# Tuning a nanobody against a retron-type RNA-directed DNA polymerase

A loop phenylalanine, cradled by the nanobody's framework and CDR3, is the most distinctive residue at this site. The target is a retron-type RNA-directed DNA polymerase from Gammaproteobacteria, possibly just part of the protein.

Target: MNTQTPTGDDVTQRRDSKPAFSDNLFERVLQRDNILKAWQRVRANKGAAGIDGMTIDEFSAWAKSGHWKRVTTELVTGQYQPSPVRRVEIDKPDGGTRQLGIPTIVDRVIQQAIAQVLTPIFDPDFSDNSFA

Starting nanobody: QVQLQESGGGLVQAGGSLRLSCAASGSIFVFIAMGWYRQAPGKEREQVAGINLDGTTKYADSVKGRFTISRDNDTVYLQMNSLKPEDTAVYYCAAKAIERSRIGKLSDYWGQGTQVTVSS

In silico complex, binder last:
Amino acid sequence: MNTQTPTGDDVTQRRDSKPAFSDNLFERVLQRDNILKAWQRVRANKGAAGIDGMTIDEFSAWAKSGHWKRVTTELVTGQYQPSPVRRVEIDKPDGGTRQLGIPTIVDRVIQQAIAQVLTPIFDPDFSDNSFA
Amino acid sequence: QVQLQESGGGLVQAGGSLRLSCAASGSIFVFIAMGWYRQAPGKEREQVAGINLDGTTKYADSVKGRFTISRDNDTVYLQMNSLKPEDTAVYYCAAKAIERSRIGKLSDYWGQGTQVTVSS
């Protein structure tokens, strides 16, 4: 009658375990291991400095000198404002140009940390969620 | 306001290829997921392909092996090979993203659509 495989690892359990988005976002984002993972990804990708001129090599000392604590307080209190991106033009493969906005390293770490929390709870099948 | 802008649509013969691009305005802080939907005349909109930030992809069965979604920063692409007349539709870019002005809120965004027409 029922020839189903064991249900311990099925997709249904993953859906049921998805956390609610709204109330605890920054607590999860700011967990130490999440921030370290985000920094490792930003460091590995390298990339140009944003408008503040901070390089990859400068981030750790900047963060250890108390500046990261200020940023995390701003995030928790809703006072954080991302810096403007630095606009650069890059060539398209087929000619012409487009503009690319380069965030600061600090903002890139925050972007990555947020995405790490949200990506596991969001299925790429957009038919289950309204866009618009 | 955030706007997504598609490009790369057009008329192509069956068996041909097109590459769609979708670029976002500069007011997005982080993209969580991006994708492509299509709507043919008289039909409901359907998901064609999606990609999450971690690179996980999903495709409609009707396009697997022919279409490839990819992403470069704030731009998402759809490479469409071996096109069939049944692929004729308006193609919409979509994103689940956080605006720079509201970094605690995840929202959905849609492009205006680009026509793809595949002649037999």
């Amino acid at each position: 009658m029922n020839t189903q495989t064991p249900t311990g690892d099925d997709v249904t359990q993953r859906r049921d375990s998805k956390p609610a988005f709204s109330d605890n976002l920054f607590e999860r984002v700011l967990q130490r291991d999440n921030i370290l993972k985000a920094w490792q990804r930003v460091r590995a990708n390298k990339g140009a400095a944003g408008i503040d001129g901070m390089t990859i090599d400068e981030f750790s000392a900047w963060a250890k000198s108390g500046h990261w604590k200020r940023v995390t307080t701003e995030l928790v209190t809703g006072q954080y404002q991302p810096s403007p991106v630095r606009r650069v033009e890059i060539d398209k493969p087929d000619g012409g140009t487009r503009q690319l906005g380069i965030p600061t390293i600090v903002d890139r770490v925050i972007q990555q940390a947020i995405a790490q929390v949200l990506t596991p709870i969001f299925d790429p099948d957009f038919s289950d969620n309204s866009f618009a | 306001q955030v706007q997504l802008q598609e490009s790369g649509g057009g008329l192509v013969q069956a068996g041909g290829s097109l590459r769609l691009s979708c670029a976002a305005s500069g007011s997005i802080f982080v993209f969580i997921a991006m994708g492509w939907y299509r709507q043919a005349p008289g039909k409901e909109r359907e998901q064609v392909a999606g990609i999450n930030l971690d690179g996980t992809t999903k495709y409609a069965d009707s396009v697997k092996g022919r279409f490839t979604i990819s992403r470069d920063n704030d731009t998402v692409y759809l490479q469409m090979n071996s096109l069939k007349p049944e692929d004729t539709a308006v193609y919409y870019c979509a994103a689940k993203a956080i605006e720079r002005s509201r970094i605690g809120k995840l929202s959905d965004y849609w492009g205006q659509g680009t026509q793809v027409t595949v002649s037999s």

All structures and binding outcomes here are computed, not measured. Numbering is sequential along each chain, not by an antibody scheme. Edits are always in the binder, and each mutant is built on and compared with the baseline, the best design so far.

## 1. Asp54→Leu

Asp54 in CDR2 only grazes the target's Thr119. With Asp54→Leu, the binder is predicted to perform about like the baseline, so Asp stays. Leucine rests against Thr119, but losses elsewhere, including the salt bridge from binder Asp74 to target Arg98, may offset that.

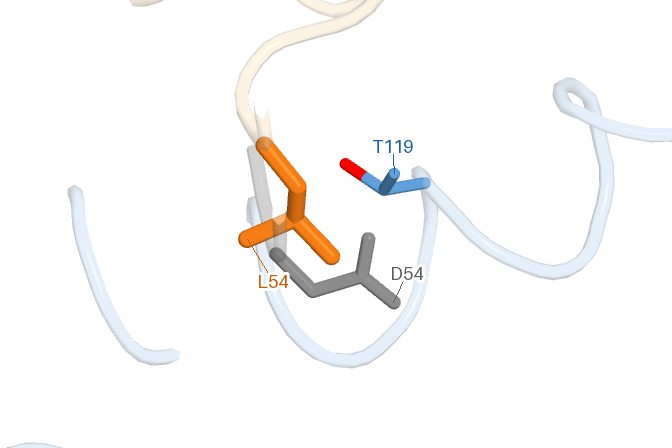
Asp54→Leu beside Thr119, with the old side chain gray, the new one orange and the target's residues blue. In every panel, a dashed line is a polar contact in that particular model; the discussion ignores those that don't recur across predictions.

## 2. Lys96→Glu

Lys96 in CDR3 lies against the target's Phe122 and Phe131. Once Lys96→Glu is made, the modelled interaction is badly undermined. No reliable pose emerges. A shorter, negative side chain probably suits these aromatic rings poorly.

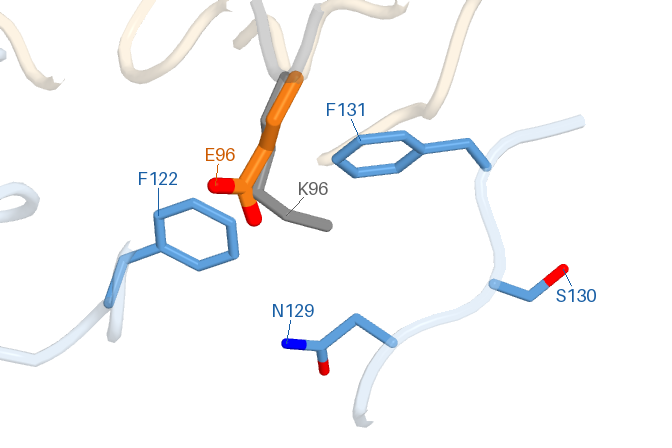
Lys96→Glu overlaid on the baseline pose, near target Phe122 and Phe131.

## 3. Gly104→Asp

Gly104 in CDR3 brushes the target's Phe21, Leu25 and Phe26. Under Gly104→Asp, predicted binding is far worse, with no convincing placement. Aspartate likely pushes charge into a greasy patch, or the loop may need glycine's flexibility.

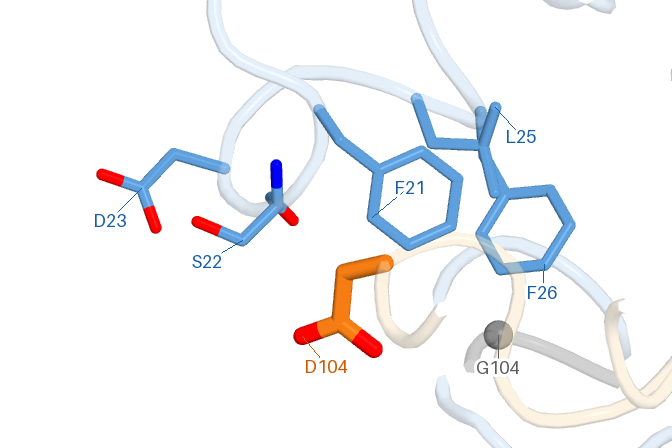
Gly104→Asp overlaid on the baseline pose, near target Phe21, Leu25 and Phe26.

## 4. Phe29→Leu/Val30→Gly

In CDR1, Phe29 nestles among the target's Pro82, Asp107, Ile110, Gln111 and Ile114, and its backbone hydrogen-bonds to Gln111, which Val30 also touches. The thing to know about this pair is that it greatly weakens the predicted interaction. The binder finds no dependable pose. Both edits remove hydrophobic bulk, and either could be responsible.

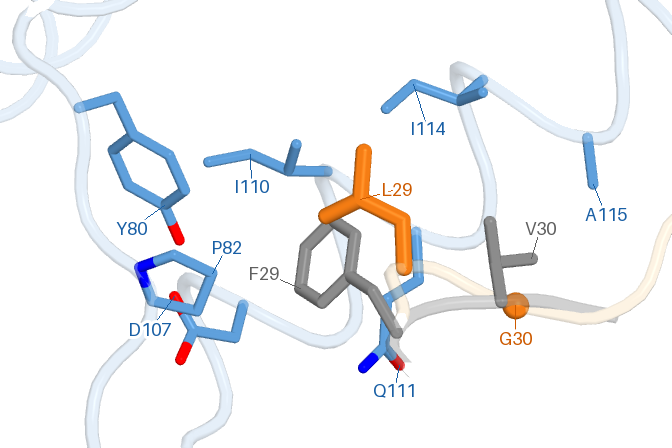
Phe29→Leu/Val30→Gly overlaid on the baseline pose, near target Pro82, Ile110, Gln111 and Ile114.

## 5. Ile32→Val

Ile32 in CDR1 sits on the target's helical Ala115 and Leu118. Ile32→Val sharply destabilizes the modelled complex, leaving no trustworthy pose. Losing one carbon may loosen the fit, though the contacts hardly explain so large an effect.

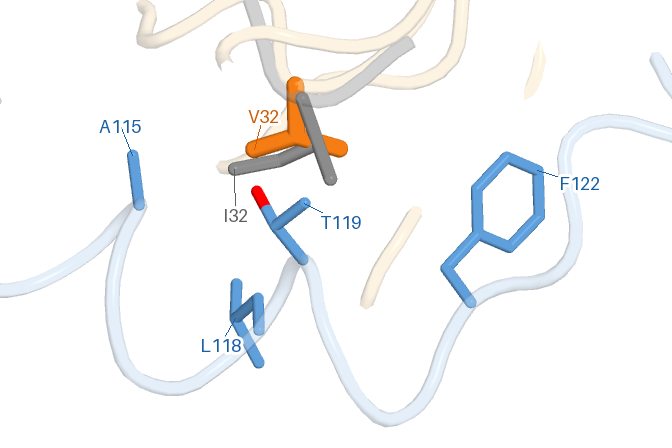
Ile32→Val overlaid on the baseline pose, near target Ala115 and Leu118.

## 6. Lys96→Leu

This edit replaces the lysine lying on the target's Phe122 and Phe131 with an uncharged residue. In the Lys96→Leu mutant, predicted binding is much weaker than in the baseline, and the pose is unresolved. Hydrophobicity alone seems insufficient, perhaps because leucine lacks the reach.

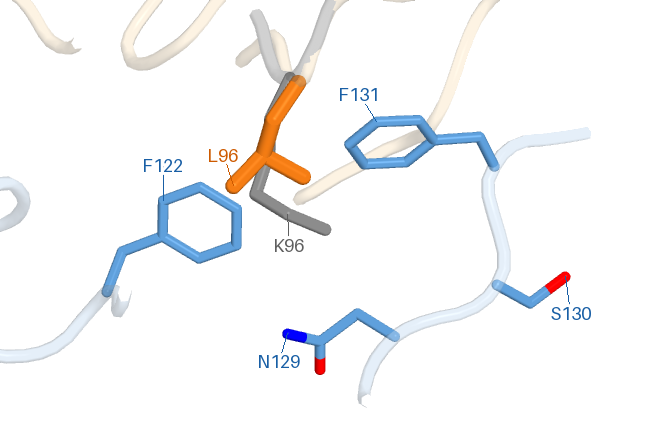
Lys96→Leu overlaid on the baseline pose, near target Phe122 and Phe131.

## 7. Phe29→Asn

Here Phe29, whose ring sits between the target's Pro82, Ile110 and Ile114, changes alone. With Phe29→Asn, the binder is predicted to underperform the baseline by a wide margin. It has no credible pose, presumably because a small amide cannot fill the ring's place.

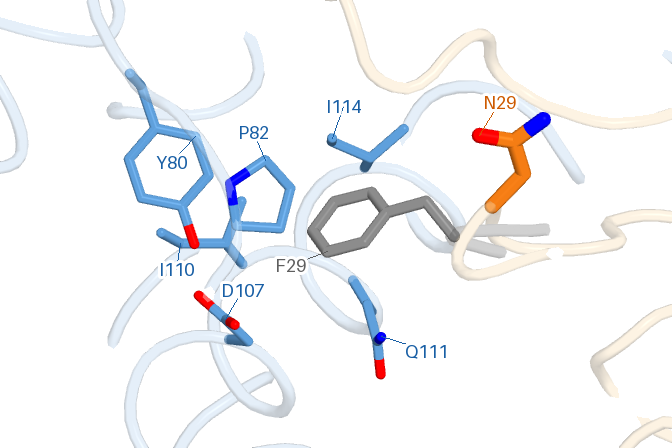
Phe29→Asn overlaid on the baseline pose, near target Pro82, Ile110 and Ile114.

## 8. Val30→Leu/Ile103→Leu

Val30 touches the target's Gln111, while Ile103 in CDR3 meets its Phe26, Tyr80 and Pro82. Once both edits are made, the predicted interaction is strengthened, and this becomes the baseline.

Leu30 extends along the target helix to Ile114 and Ala115 as well, and Leu103 keeps the same partners. Binder Asp72 also gains a salt bridge to target Arg98, while a few contacts elsewhere lapse. Leu30's reach is a plausible cause, but neither edit is isolated.

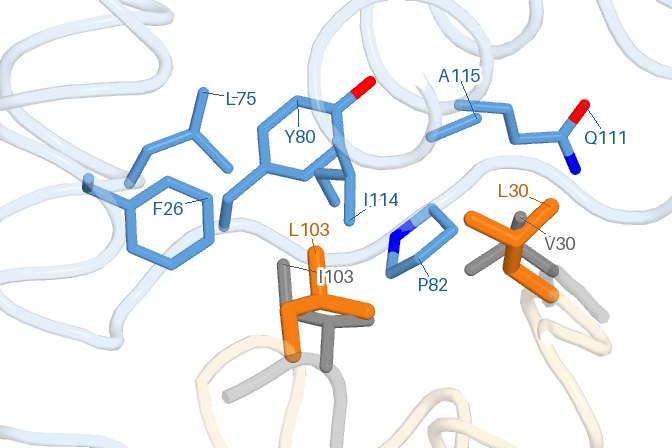
Val30→Leu/Ile103→Leu with target Gln111, Ile114, Ala115, Phe26, Tyr80 and Pro82.

## 9. Leu106→Phe

In this baseline, Leu106 of CDR3 leans on the target's Phe122. Under Leu106→Phe, computed binding is much worse, and no pose stands out. The bigger, rigid ring may crowd the interface or distort the loop.

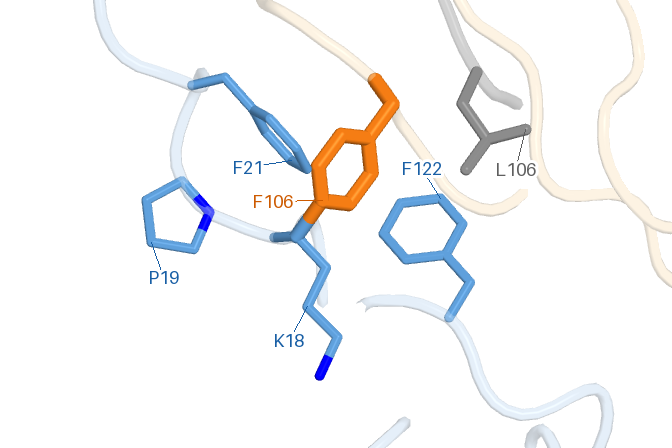
Leu106→Phe overlaid on the baseline pose, near target Phe21 and Phe122.

## 10. Asn52→Lys/Lys96→Tyr

Asn52 in CDR2 now only skims the target's Thr119, Phe122 and Pro124, and Lys96 contacts its Phe122 and Phe126. This pair strengthens the predicted interaction, and both edits are carried forward.

Lys52 lies along those same target residues and hydrogen-bonds to the Thr119 backbone. Tyr96 spans target Phe122, Phe126 and Phe131, plausibly offering reach that glutamate and leucine lack, plus ring-to-ring packing. The credit cannot be divided between the edits.

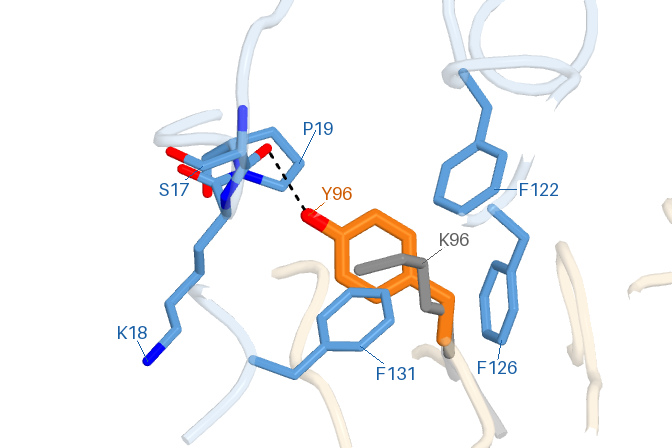
Lys96→Tyr among target Phe122, Phe126 and Phe131.

## 11. Arg100→Ile

Arg100 in CDR3 hydrogen-bonds to the backbone of the target's Ser83. Arg100→Ile severely destabilizes the predicted complex. Isoleucine touches target Pro82, but the pose shifts and binder Leu103 leaves target Tyr80. Arginine's long hydrogen-bonding side chain probably holds this loop in position.

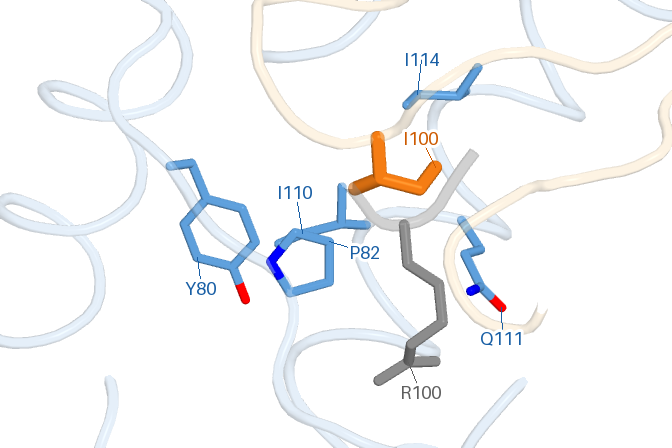
Arg100→Ile near target Tyr80 and Pro82, with the old binder overlaid on the new pose.

## 12. Leu103→Arg/Leu106→Tyr

Leu103 fits against the target's Phe26, Tyr80 and Pro82, and Leu106 now against its Phe21 and Leu118. In this mutant, modelled binding is far weaker than in the baseline, with no settled pose. Charge in a hydrophobic patch could be the cause, as could another ring at binder position 106.

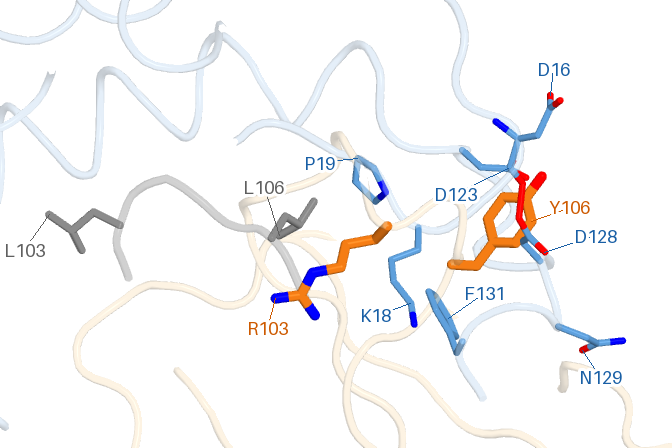
Leu103→Arg/Leu106→Tyr overlaid on the baseline pose, with target Lys18, Pro19 and Phe131.

## 13. Leu30→Asn/Arg100→Lys

Leu30 covers the target's Gln111, Ile114 and Ala115, and Arg100 bonds to its Ser83 backbone. With both edits, the binder is predicted to fall far short of the baseline. No reliable pose remains. Asparagine gives up hydrophobic surface, and lysine keeps the charge without arginine's hydrogen-bonding geometry, so either might be to blame.

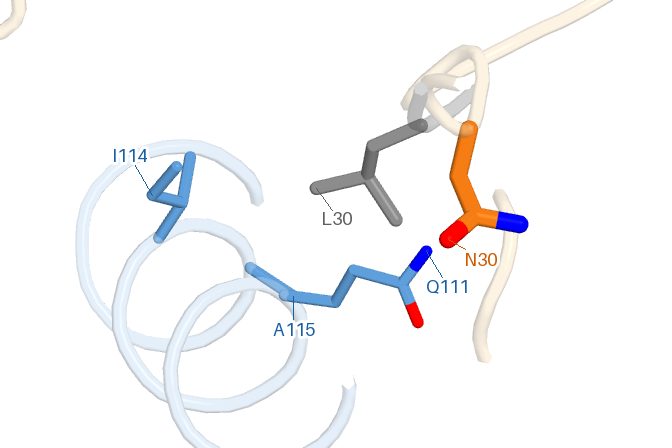
Leu30→Asn overlaid on the baseline pose, near target Gln111, Ile114 and Ala115.

## 14. Leu53→Asn

Leu53 in CDR2 rests on the target's Ala115. Once Leu53→Asn is made, the computed interaction is strengthened, giving a new baseline. Asn53 trades that contact for a hydrogen bond to target Thr119. Near the threonine, a polar partner appears more useful than a modest hydrophobic contact.

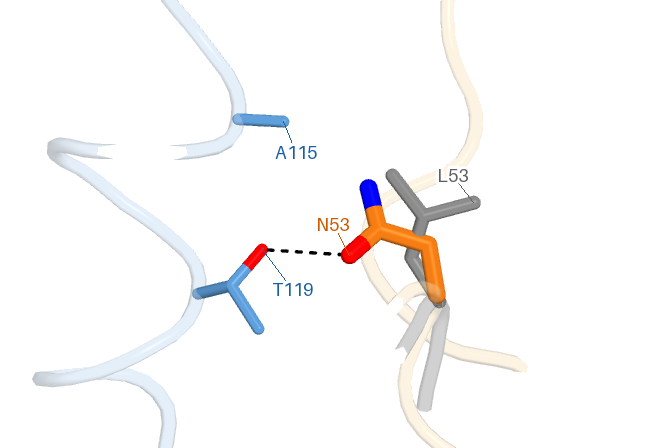
Leu53→Asn beside target Ala115 and Thr119.

## 15. Leu103→Gln/Lys105→Gln

Leu103 occupies the patch formed by the target's Phe26, Tyr80 and Pro82, while Lys105 has no lasting partner. Under these edits, predicted binding is far worse.

Gln103 touches target Tyr80 and hydrogen-bonds to its backbone, but abandons Phe26 and Pro82. Gln105 merely grazes target Lys18 and Phe21, and binder Lys58 loses its salt bridge to target Asp125. Lost hydrophobic packing is a likely cause, although the edits are not separated.

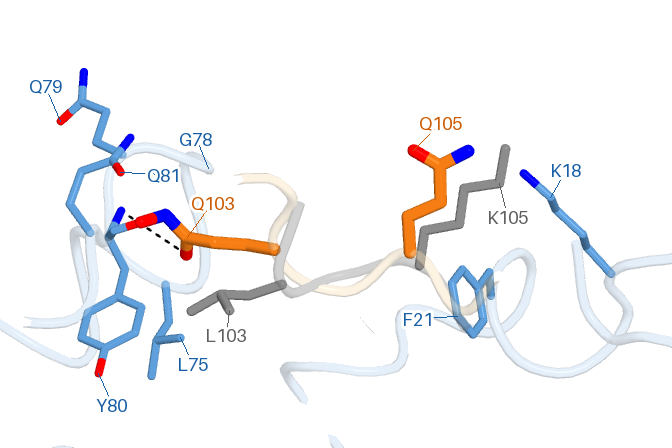
Leu103→Gln/Lys105→Gln with target Tyr80, Lys18 and Phe21.

## 16. Arg100→Asn/Ser107→Tyr

Arg100 now lies on the target's Pro82 and bonds to the Pro82 and Ser83 backbone, whereas binder Ser107 makes no consistent contact. The pair greatly weakens the modelled interaction.

Asn100 hydrogen-bonds to target Gln111 instead, and Tyr107 finds no steady partner. The pose moves, and despite new contacts elsewhere, binder Phe29 loses target Pro82, Asp107 and Ile110. This fits an anchoring role for arginine, though the tyrosine may contribute.

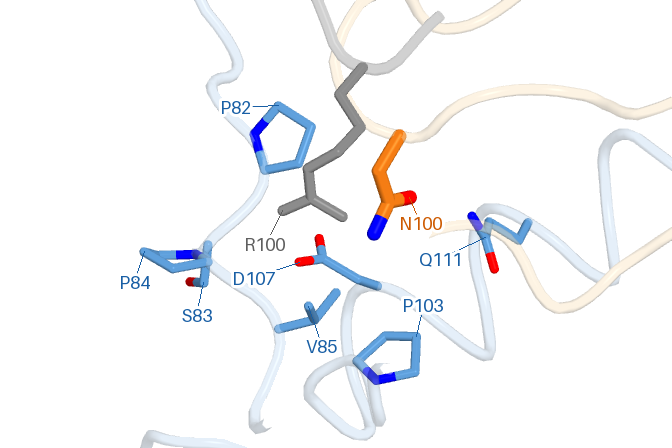
Arg100→Asn near target Pro82, Ser83 and Gln111.

## 17. Leu30→Ala

This time Leu30, lying across the target's Gln111, Ile114 and Ala115, changes alone. Leu30→Ala strongly destabilizes the predicted complex. Alanine holds no stable contact and the pose shifts, suggesting that this spot needs a sizeable hydrophobic side chain.

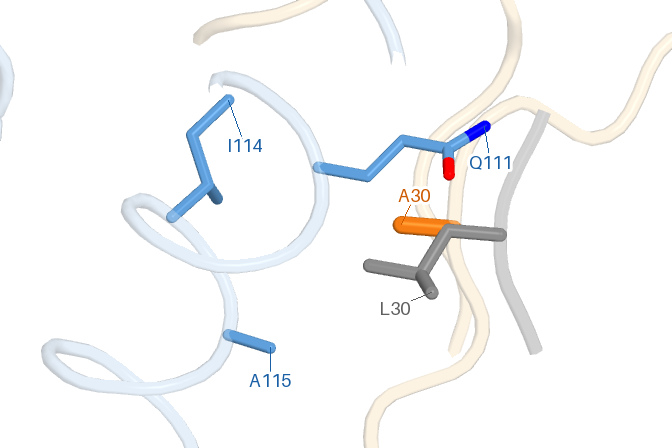
Leu30→Ala beside target Gln111, Ile114 and Ala115.

## What this target wants

The best design overall is mutant 14, carrying Val30→Leu/Asn52→Lys/Leu53→Asn/Lys96→Tyr/Ile103→Leu. It is predicted to bind far better than the starting nanobody, with a confidently modelled interface.

Final nanobody: QVQLQESGGGLVQAGGSLRLSCAASGSIFLFIAMGWYRQAPGKEREQVAGIKNDGTTKYADSVKGRFTISRDNDTVYLQMNSLKPEDTAVYYCAAYAIERSRLGKLSDYWGQGTQVTVSS

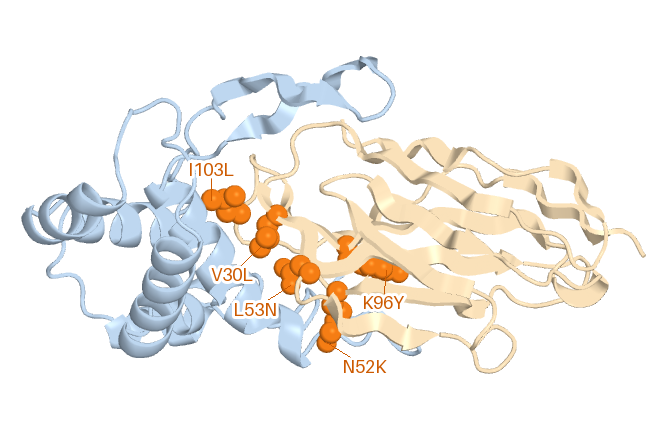
The final complex, with the target pale blue, the binder pale orange and side chains that differ from the start as orange spheres.

The predictions favor close hydrophobic packing from binder Phe29, Leu30 and Ile32 along the target helix from Ile110 to Leu118. In CDR3, they favor Leu103 against target Phe26, Tyr80 and Pro82, with Gly104 and Leu106 retained. Binder Tyr96 appears to suit target Phe122 and Phe126, though it arrives only together with Lys52.

The favored polar contacts are specific: binder Arg100 to the target backbone at Pro82 and Ser83, and binder Lys52 and Asn53 around target Thr119. Salt bridges from binder Lys58 to target Asp125 and binder Asp72 to target Arg98 are present but untested.

On the binder, the predictions argue against shrinking the CDR1 hydrophobic residues, replacing Arg100, putting glutamate or leucine at 96, or adding a ring at 106. Aspartate at 104 is also disfavored, and so, probably, is a polar residue at 103.